Substitutions in a minibinder against an ECF sigma factor

The target is an RNA polymerase sigma-70 factor of the ECF subfamily, from Bacillota.

Target sequence: MVGYIRENQTYFYRLAYQYVGDRDLAMDLVQDAVVKALQHWESLREPEAVRSWFYRILVRECLSFLRQNRRVIYLAEPPEQIQSSQESALEDREALQQAIDRLSPKLKTVVLLRFYEEMQLSEIAEITGTNLSTVKSRLYKGLKKLRESLQEG

Starting minibinder sequence: NPNLTPGEKERHREIIVEILGIILKLEEAALALQAIIEKLEKEGNGGNEEIIKRLREIIQVLEEKEAALIRIAKALSQ

Backbone model:
């Protein structure tokens, strides 16, 4: 358990960053997930299930944060000078990443786990606490929105 | 990928759009097959077990092809 968490921190960071778009917030979310994992390590029944078990904790932390702090996450209104800088940074981002950023949190979660973590749909269902039918529906809707965004942009 | 020209980035975006279109059609097929499975399970006919097994295998193949296409789209977006 501890070795797995230590060796995979970069992947956890990249995932958390997708939800909050801020390095310090993403660090905090990963740290919070690690603390919860250490507090509840006894709930891990099978050592081979540690990936889905930890990602469940991490995704839960990220979504819980978004639910409580929605105003902070979507778009901070920048000062006028930063506004120009922010537009330039947005233009440097890849088109697919921009499309993912526009997804609602529930659609984004399924797309991120499928895309970046290359997880099977059944594992995504376990991580998200939903049934397989819901995962399939969210994936379809998420991919449809990605395609539409890439065509328009 | 910071080494791509604007023209190369646009071509990659177009290919990604095409790949997503293919993935969506695979997902539509998987959803249709799942609906057939659910109808067959509702009937409760013991003769349907082999057909249901084969339909589930087809769905698994579709999902594997989706995963492979997603990896290609991800690579093009980097």
């Amino acid at each position: 358990m501890v070795g797995y968490i230590r060796e995979n921190q970069t992947y956890f960071y990249r995932l958390a960053y997708q939800y909050v778009g801020d390095r310090d917030l993403a660090m905090d979310l990963v740290q919070d997930a690690v603390v919860k994992a250490l507090q509840h390590w006894e709930s891990l029944r099978e050592p081979e299930a540690v990936r889905s078990w930890f990602y469940r904790i991490l995704v839960r932390e990220c979504l819980s944060f978004l639910r409580q702090n929605r105003r902070v996450i979507y778009l901070a209104e920048p000062p006028e000078q930063i506004q120009s800088s922010q537009e330039s940074a947005l233009e440097d981002r890849e088109a697919l990443q921009q499309a993912i950023d526009r997804l609602s949190p529930k659609l984004k979660t399924v797309v991120l786990l499928r895309f970046y973590e290359e997880m099977q749909l059944s594992e995504i269902a376990e991580i998200t606490g939903t049934n397989l039918s819901t995962v399939k529906s969210r994936l379809y809707k998420g991919l449809k929105k990605l395609r539409e965004s890439l065509q328009e942009g | 990928n910071p080494n791509l020209t604007p023209g190369e980035k646009e071509r990659h975006r177009e290919i990604i759009v095409e790949i997503l279109g293919i993935i969506l059609k695979l997902e539509e097929a998987a959803l249709a097959l799942q609906a057939i499975i659910e109808k067959l399970e509702k009937e409760g006919n013991g003769g349907n077990e082999e057909i249901i097994k084969r339909l589930r295998e087809i769905i698994q193949v579709l999902e594997e092809k989706e995963a492979a296409l997603i990896r290609i789209a991800k690579a093009l977006s980097q």

All structures and binding effects described here are computed predictions, not experimental findings.

The first trial, Ala73Ile in the binder's second helix, gives a predicted gain in affinity. Both alanine and isoleucine rest against target Phe115, and the larger side chain probably covers more of that hydrophobic surface. Neighbouring binder Lys74 also gains a hydrogen bond to the Phe115 backbone. The substitution is carried forward.

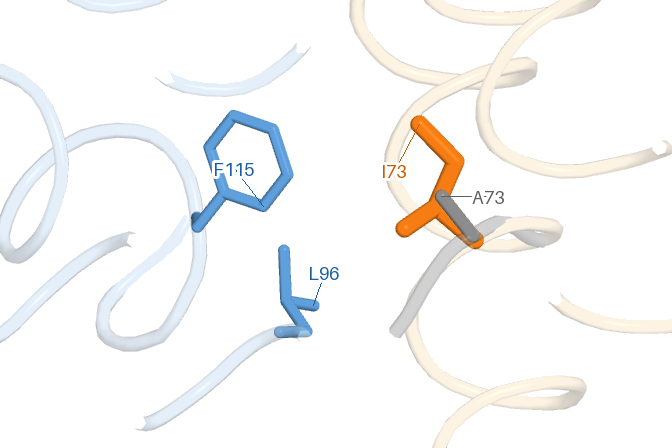
Ala73Ile beside target Leu96 and Phe115, with the old side chain in gray, the new one in orange and target residues in blue. These views use one predicted model apiece and draw its polar contacts as dashes; the text counts only contacts that most of the models share.

With Leu20Val, in the first helix, the binder is predicted to be weaker than the best design so far. Leucine lies against target Leu146 and Arg147, whereas valine meets Leu143 and Arg147, and binder Val17 loses its backbone hydrogen bond to Arg147. The shorter side chain may fill this site less completely. Leucine stays.

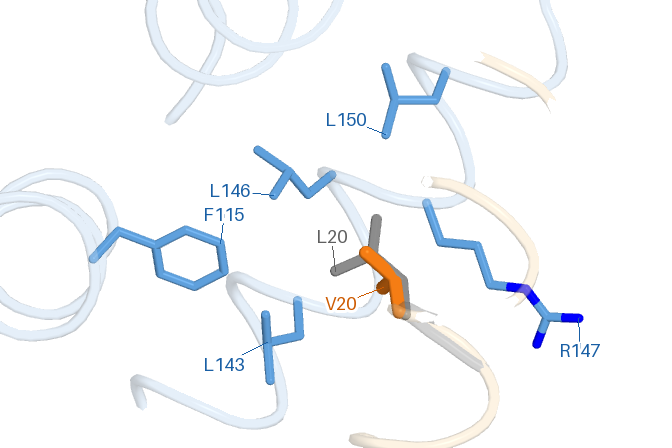
Leu20Val with target Leu143, Leu146 and Arg147.

The Arg13Met variant's modelled grip on the target is far looser than before. Arginine, in the first helix, touches target Leu150, but the methionine variant cannot be placed reliably on the target. Methionine keeps a long, flexible chain, which suggests that arginine's charged, hydrogen-bonding tip matters. Arginine is retained.

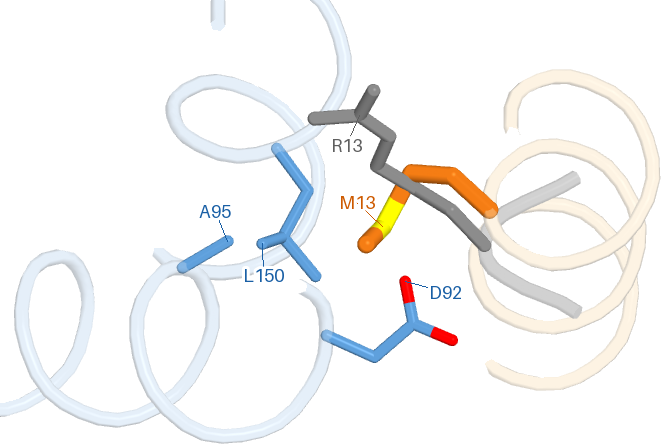
Arg13Met with target Asp92, Ala95 and Leu150.

With Leu24Ile in place in the first helix, the design is expected to bind better. Isoleucine keeps leucine's contacts with target Tyr140, Leu143 and Lys144 and adds Arg147. Binder Glu27 and Leu31 now meet target Lys136 and Tyr140, respectively, and binder Glu38 hydrogen-bonds to target Ser133, although binder Val17 loses its backbone bond to Arg147. Branching nearer the backbone may seat this helix more snugly. The substitution is kept.

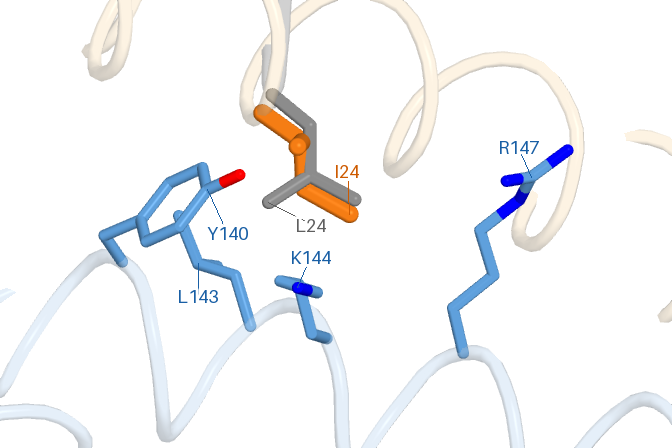
Leu24Ile with target Tyr140, Leu143, Lys144 and Arg147.

For Ile70Val, in the second helix, the prediction is a large loss in affinity. Isoleucine spans target Arg114 and Phe115, while valine, one carbon smaller, reaches only Phe115. Binder Val17 also loses contact with target Arg147. The position appears to need hydrophobic bulk, and valine is not adopted.

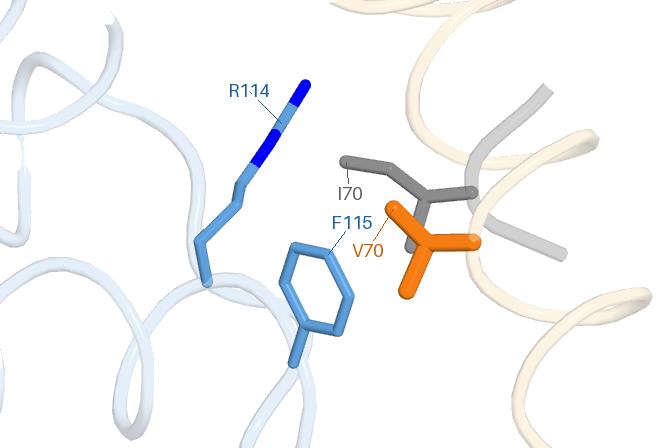
Ile70Val with target Arg114 and Phe115.

The binder with Arg13Leu is computed to be far weaker than the best design so far. Arginine here contacts target Leu150 and Gly153, while the leucine variant has no dependable bound arrangement. As with methionine, a hydrophobic side chain alone seems unable to replace arginine, which stays.

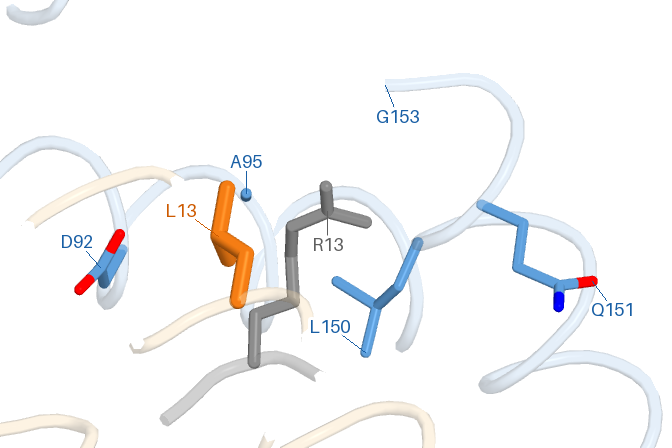
Arg13Leu with target Asp92, Leu150 and Gly153.

The Ala67Thr variant's predicted grip is tighter than before. Alanine, in the second helix, only grazes target Arg114, whereas threonine hydrogen-bonds to it. Binder Glu63 trades its salt bridge with target Lys136 for contact with target Gln120 and a hydrogen bond to the target's Leu121 backbone. A small hydroxyl-bearing residue plausibly suits this polar spot, and threonine is carried forward.

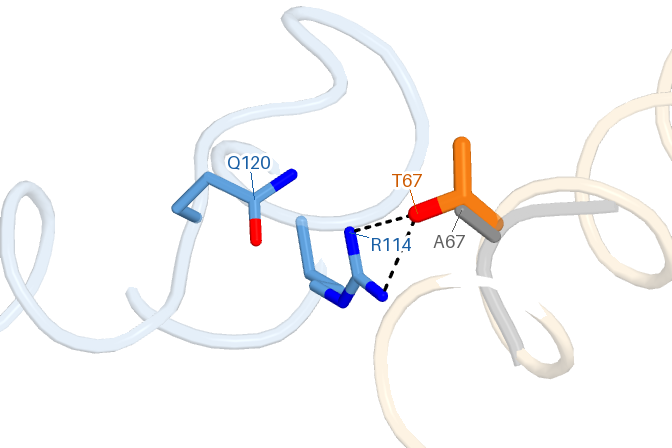
Ala67Thr with target Arg114 and Gln120.

With Ile70Phe in place, the design is predicted to bind better. Isoleucine touches target Arg114 and Phe115; phenylalanine leaves Arg114 and lies against Phe115, Tyr116 and Leu146, an aromatic and aliphatic cluster that probably suits its ring. Elsewhere, binder Lys9, Glu66 and Thr67 gain contacts with target Asp92, Phe115 and Glu118, respectively, while binder Arg13, Glu38 and Glu63 give up some interactions. Phenylalanine is kept.

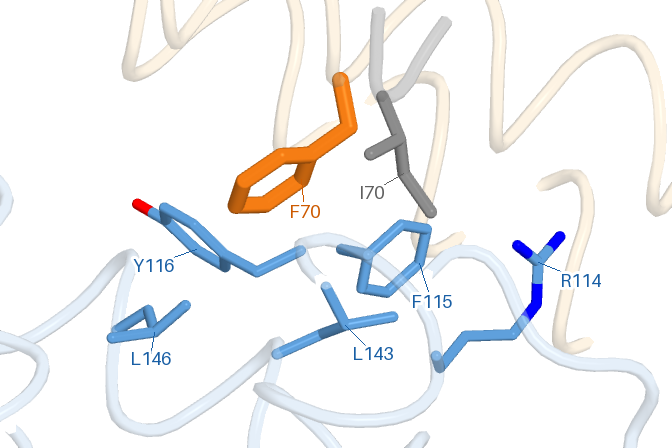
Ile70Phe with target Arg114, Phe115, Tyr116 and Leu146.

For Lys74Val, in the second helix, the prediction is no real difference in affinity. Valine preserves contact with target Tyr116 but lacks lysine's hydrogen bond to the target's Phe115 backbone and its salt bridge with Glu118. These polar interactions may bring little net benefit, perhaps because water competes for them. Lysine remains.

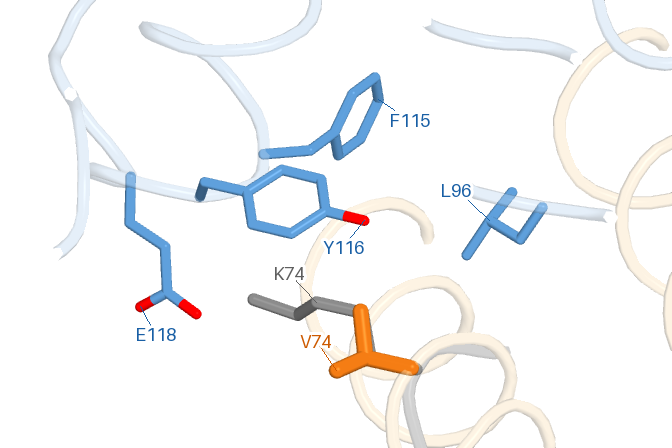
Lys74Val with target Phe115, Tyr116 and Glu118.

The binder with Ser77Val, at the end of the second helix, is modelled as weaker than the best design so far. Serine rests on target Leu96, whereas valine meets Asp92 and Arg93, with a backbone hydrogen bond to the latter. Binder Arg13 and Glu28 lose hydrogen bonds to the target's Leu150 backbone and Tyr140, respectively, suggesting that the branched side chain shifts the binder. Serine stays.

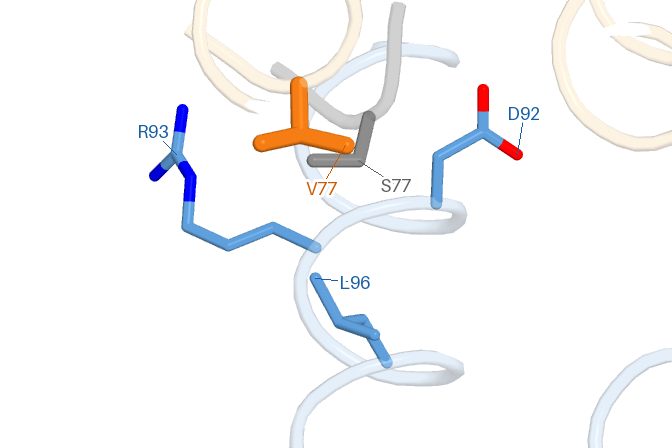
Ser77Val with target Asp92, Arg93 and Leu96.

The Phe70Thr variant's computed grip is far looser than before. Threonine still touches target Phe115 but no longer reaches Tyr116 or Leu146, and binder Ile73 comes away from target Leu96. A small polar residue probably leaves the hydrophobic cluster underfilled, and new contacts along the binder's first helix do not compensate. Phenylalanine is retained.

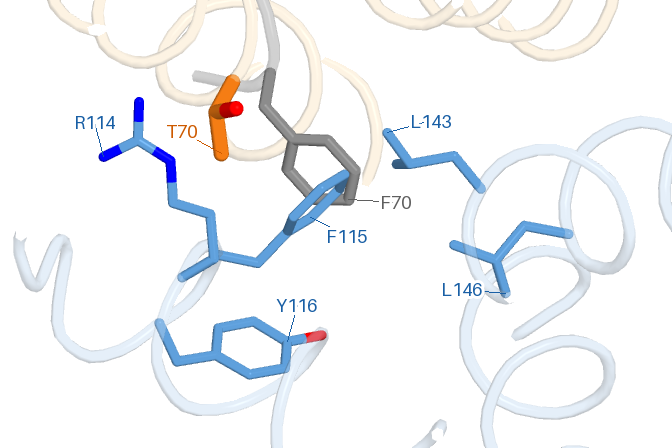
Phe70Thr with target Phe115, Tyr116 and Leu146.

With Ile73Met in place, the design is expected to bind less well. In the best design so far, isoleucine sits against target Leu96; methionine contacts Phe115 instead. Binder Glu63 and Glu66 gain salt bridges, but Glu66 and Thr67 lose their packing against target Phe115 and Glu118. The more rigid isoleucine may fit better than a flexible chain, and it stays.

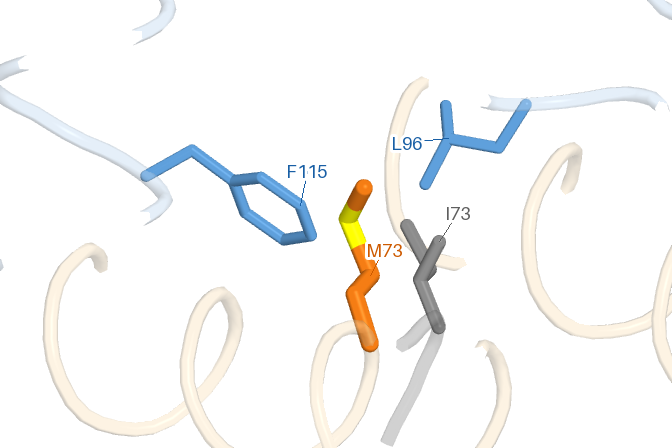
Ile73Met with target Leu96 and Phe115.

Leu20Gln gives a large predicted loss in affinity. Leucine nestles against target Leu146 and Arg147, while no reliable binding geometry emerges for the glutamine variant. A polar amide is probably costly to bury here. Together with the valine result, this suggests a need for both reach and hydrophobicity. Leucine is retained.

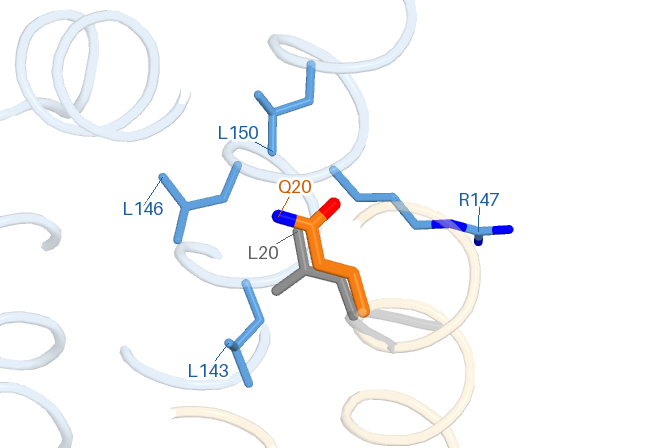
Leu20Gln laid onto the earlier design's pose, with target Leu143, Leu146, Arg147 and Leu150.

The binder with Ser77Thr is predicted to be weaker than the best design so far. Like valine, threonine leaves target Leu96 for Asp92 and Arg93. Binder Ile23 also loses contact with target Leu143. Because threonine keeps a hydroxyl, added bulk or branching is the likelier cause. Serine remains.

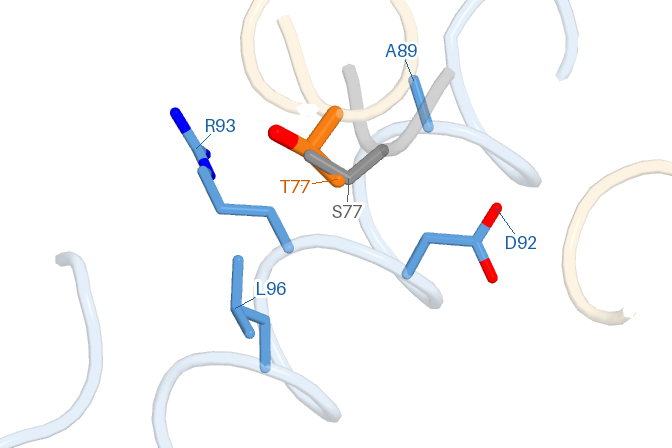
Ser77Thr with target Asp92, Arg93 and Leu96.

The Glu66Arg variant's modelled grip is looser than before. Glutamate, in the second helix, lies against target Phe115. Arginine gives up that contact and brings a positive charge close to target Arg114, so repulsion is a likely explanation. Glutamate stays.

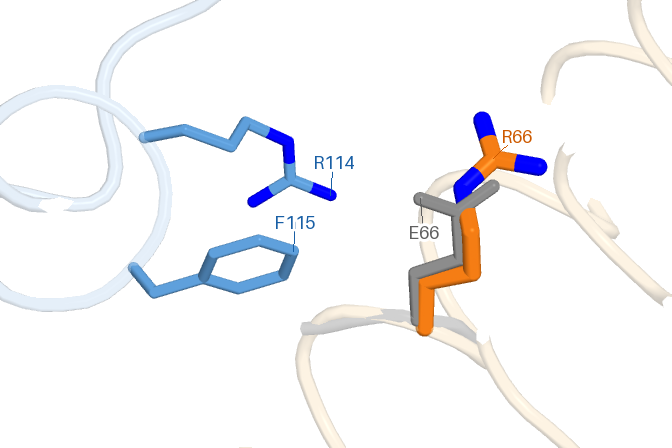
Glu66Arg with target Arg114 and Phe115.

With Ser77Ala in place, the design is expected to bind about as well as before. Alanine touches target Leu96 just as serine does, and no other contacts change. Small size therefore seems to matter more here than the hydroxyl. The substitution is not carried forward.

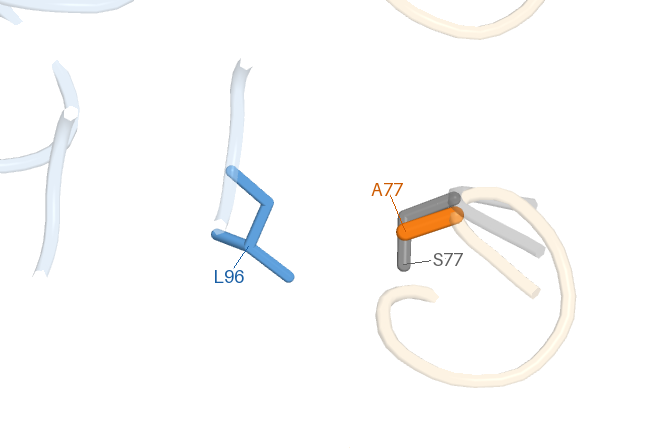
Ser77Ala with target Leu96.

For Gln60His, in the second helix, predicted affinity is essentially unchanged. Glutamine only brushes target Gln120, and histidine makes no consistent contact, as might be expected at the edge of an interface. Binder Arg13 regains packing against target Leu150, while binder Lys9 leaves target Asp92. Glutamine remains.

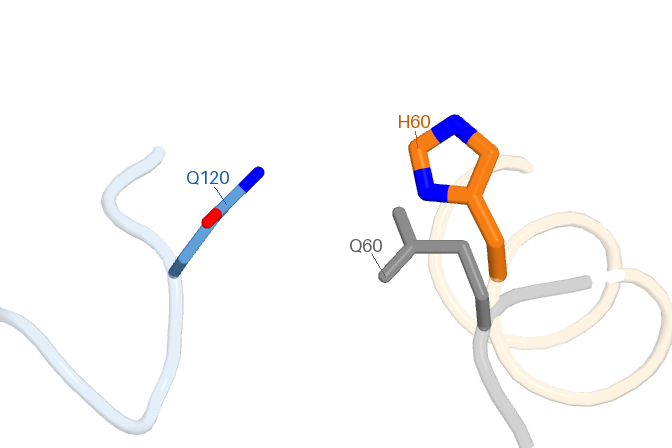
Gln60His with target Gln120.

The best design overall carries Leu24Ile+Ala67Thr+Ile70Phe+Ala73Ile. It is predicted to bind far better than the starting design, and its interface is modelled with confidence.

Final minibinder sequence: NPNLTPGEKERHREIIVEILGIIIKLEEAALALQAIIEKLEKEGNGGNEEIIKRLREIIQVLEEKETALFRIIKALSQ

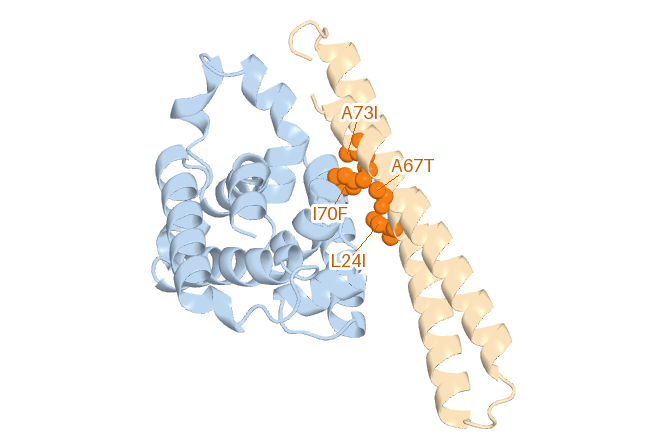
The whole final complex, with the target in pale blue, the binder in pale orange and the side chains that differ from the start as orange spheres.

Against this target, the predictions favor closely fitted hydrophobic side chains on both binder helices. On the first, they favor leucine at position 20 against target Leu146 and Arg147, and isoleucine at 24 among target Tyr140, Leu143, Lys144 and Arg147. On the second, they favor phenylalanine at 70 against target Phe115, Tyr116 and Leu146, and isoleucine at 73 beside target Leu96.

Around this core, the preferred binder residues are arginine at 13, which hydrogen-bonds to the target's Leu150 backbone, threonine at 67, which hydrogen-bonds to target Arg114, and a small serine or alanine at 77. Binder positions 60 and 74 tolerate the replacements tried. The predictions argue against smaller or polar residues at 20 and 70, methionine or leucine at 13, methionine at 73, branched residues at 77, and a positive charge at 66 next to target Arg114.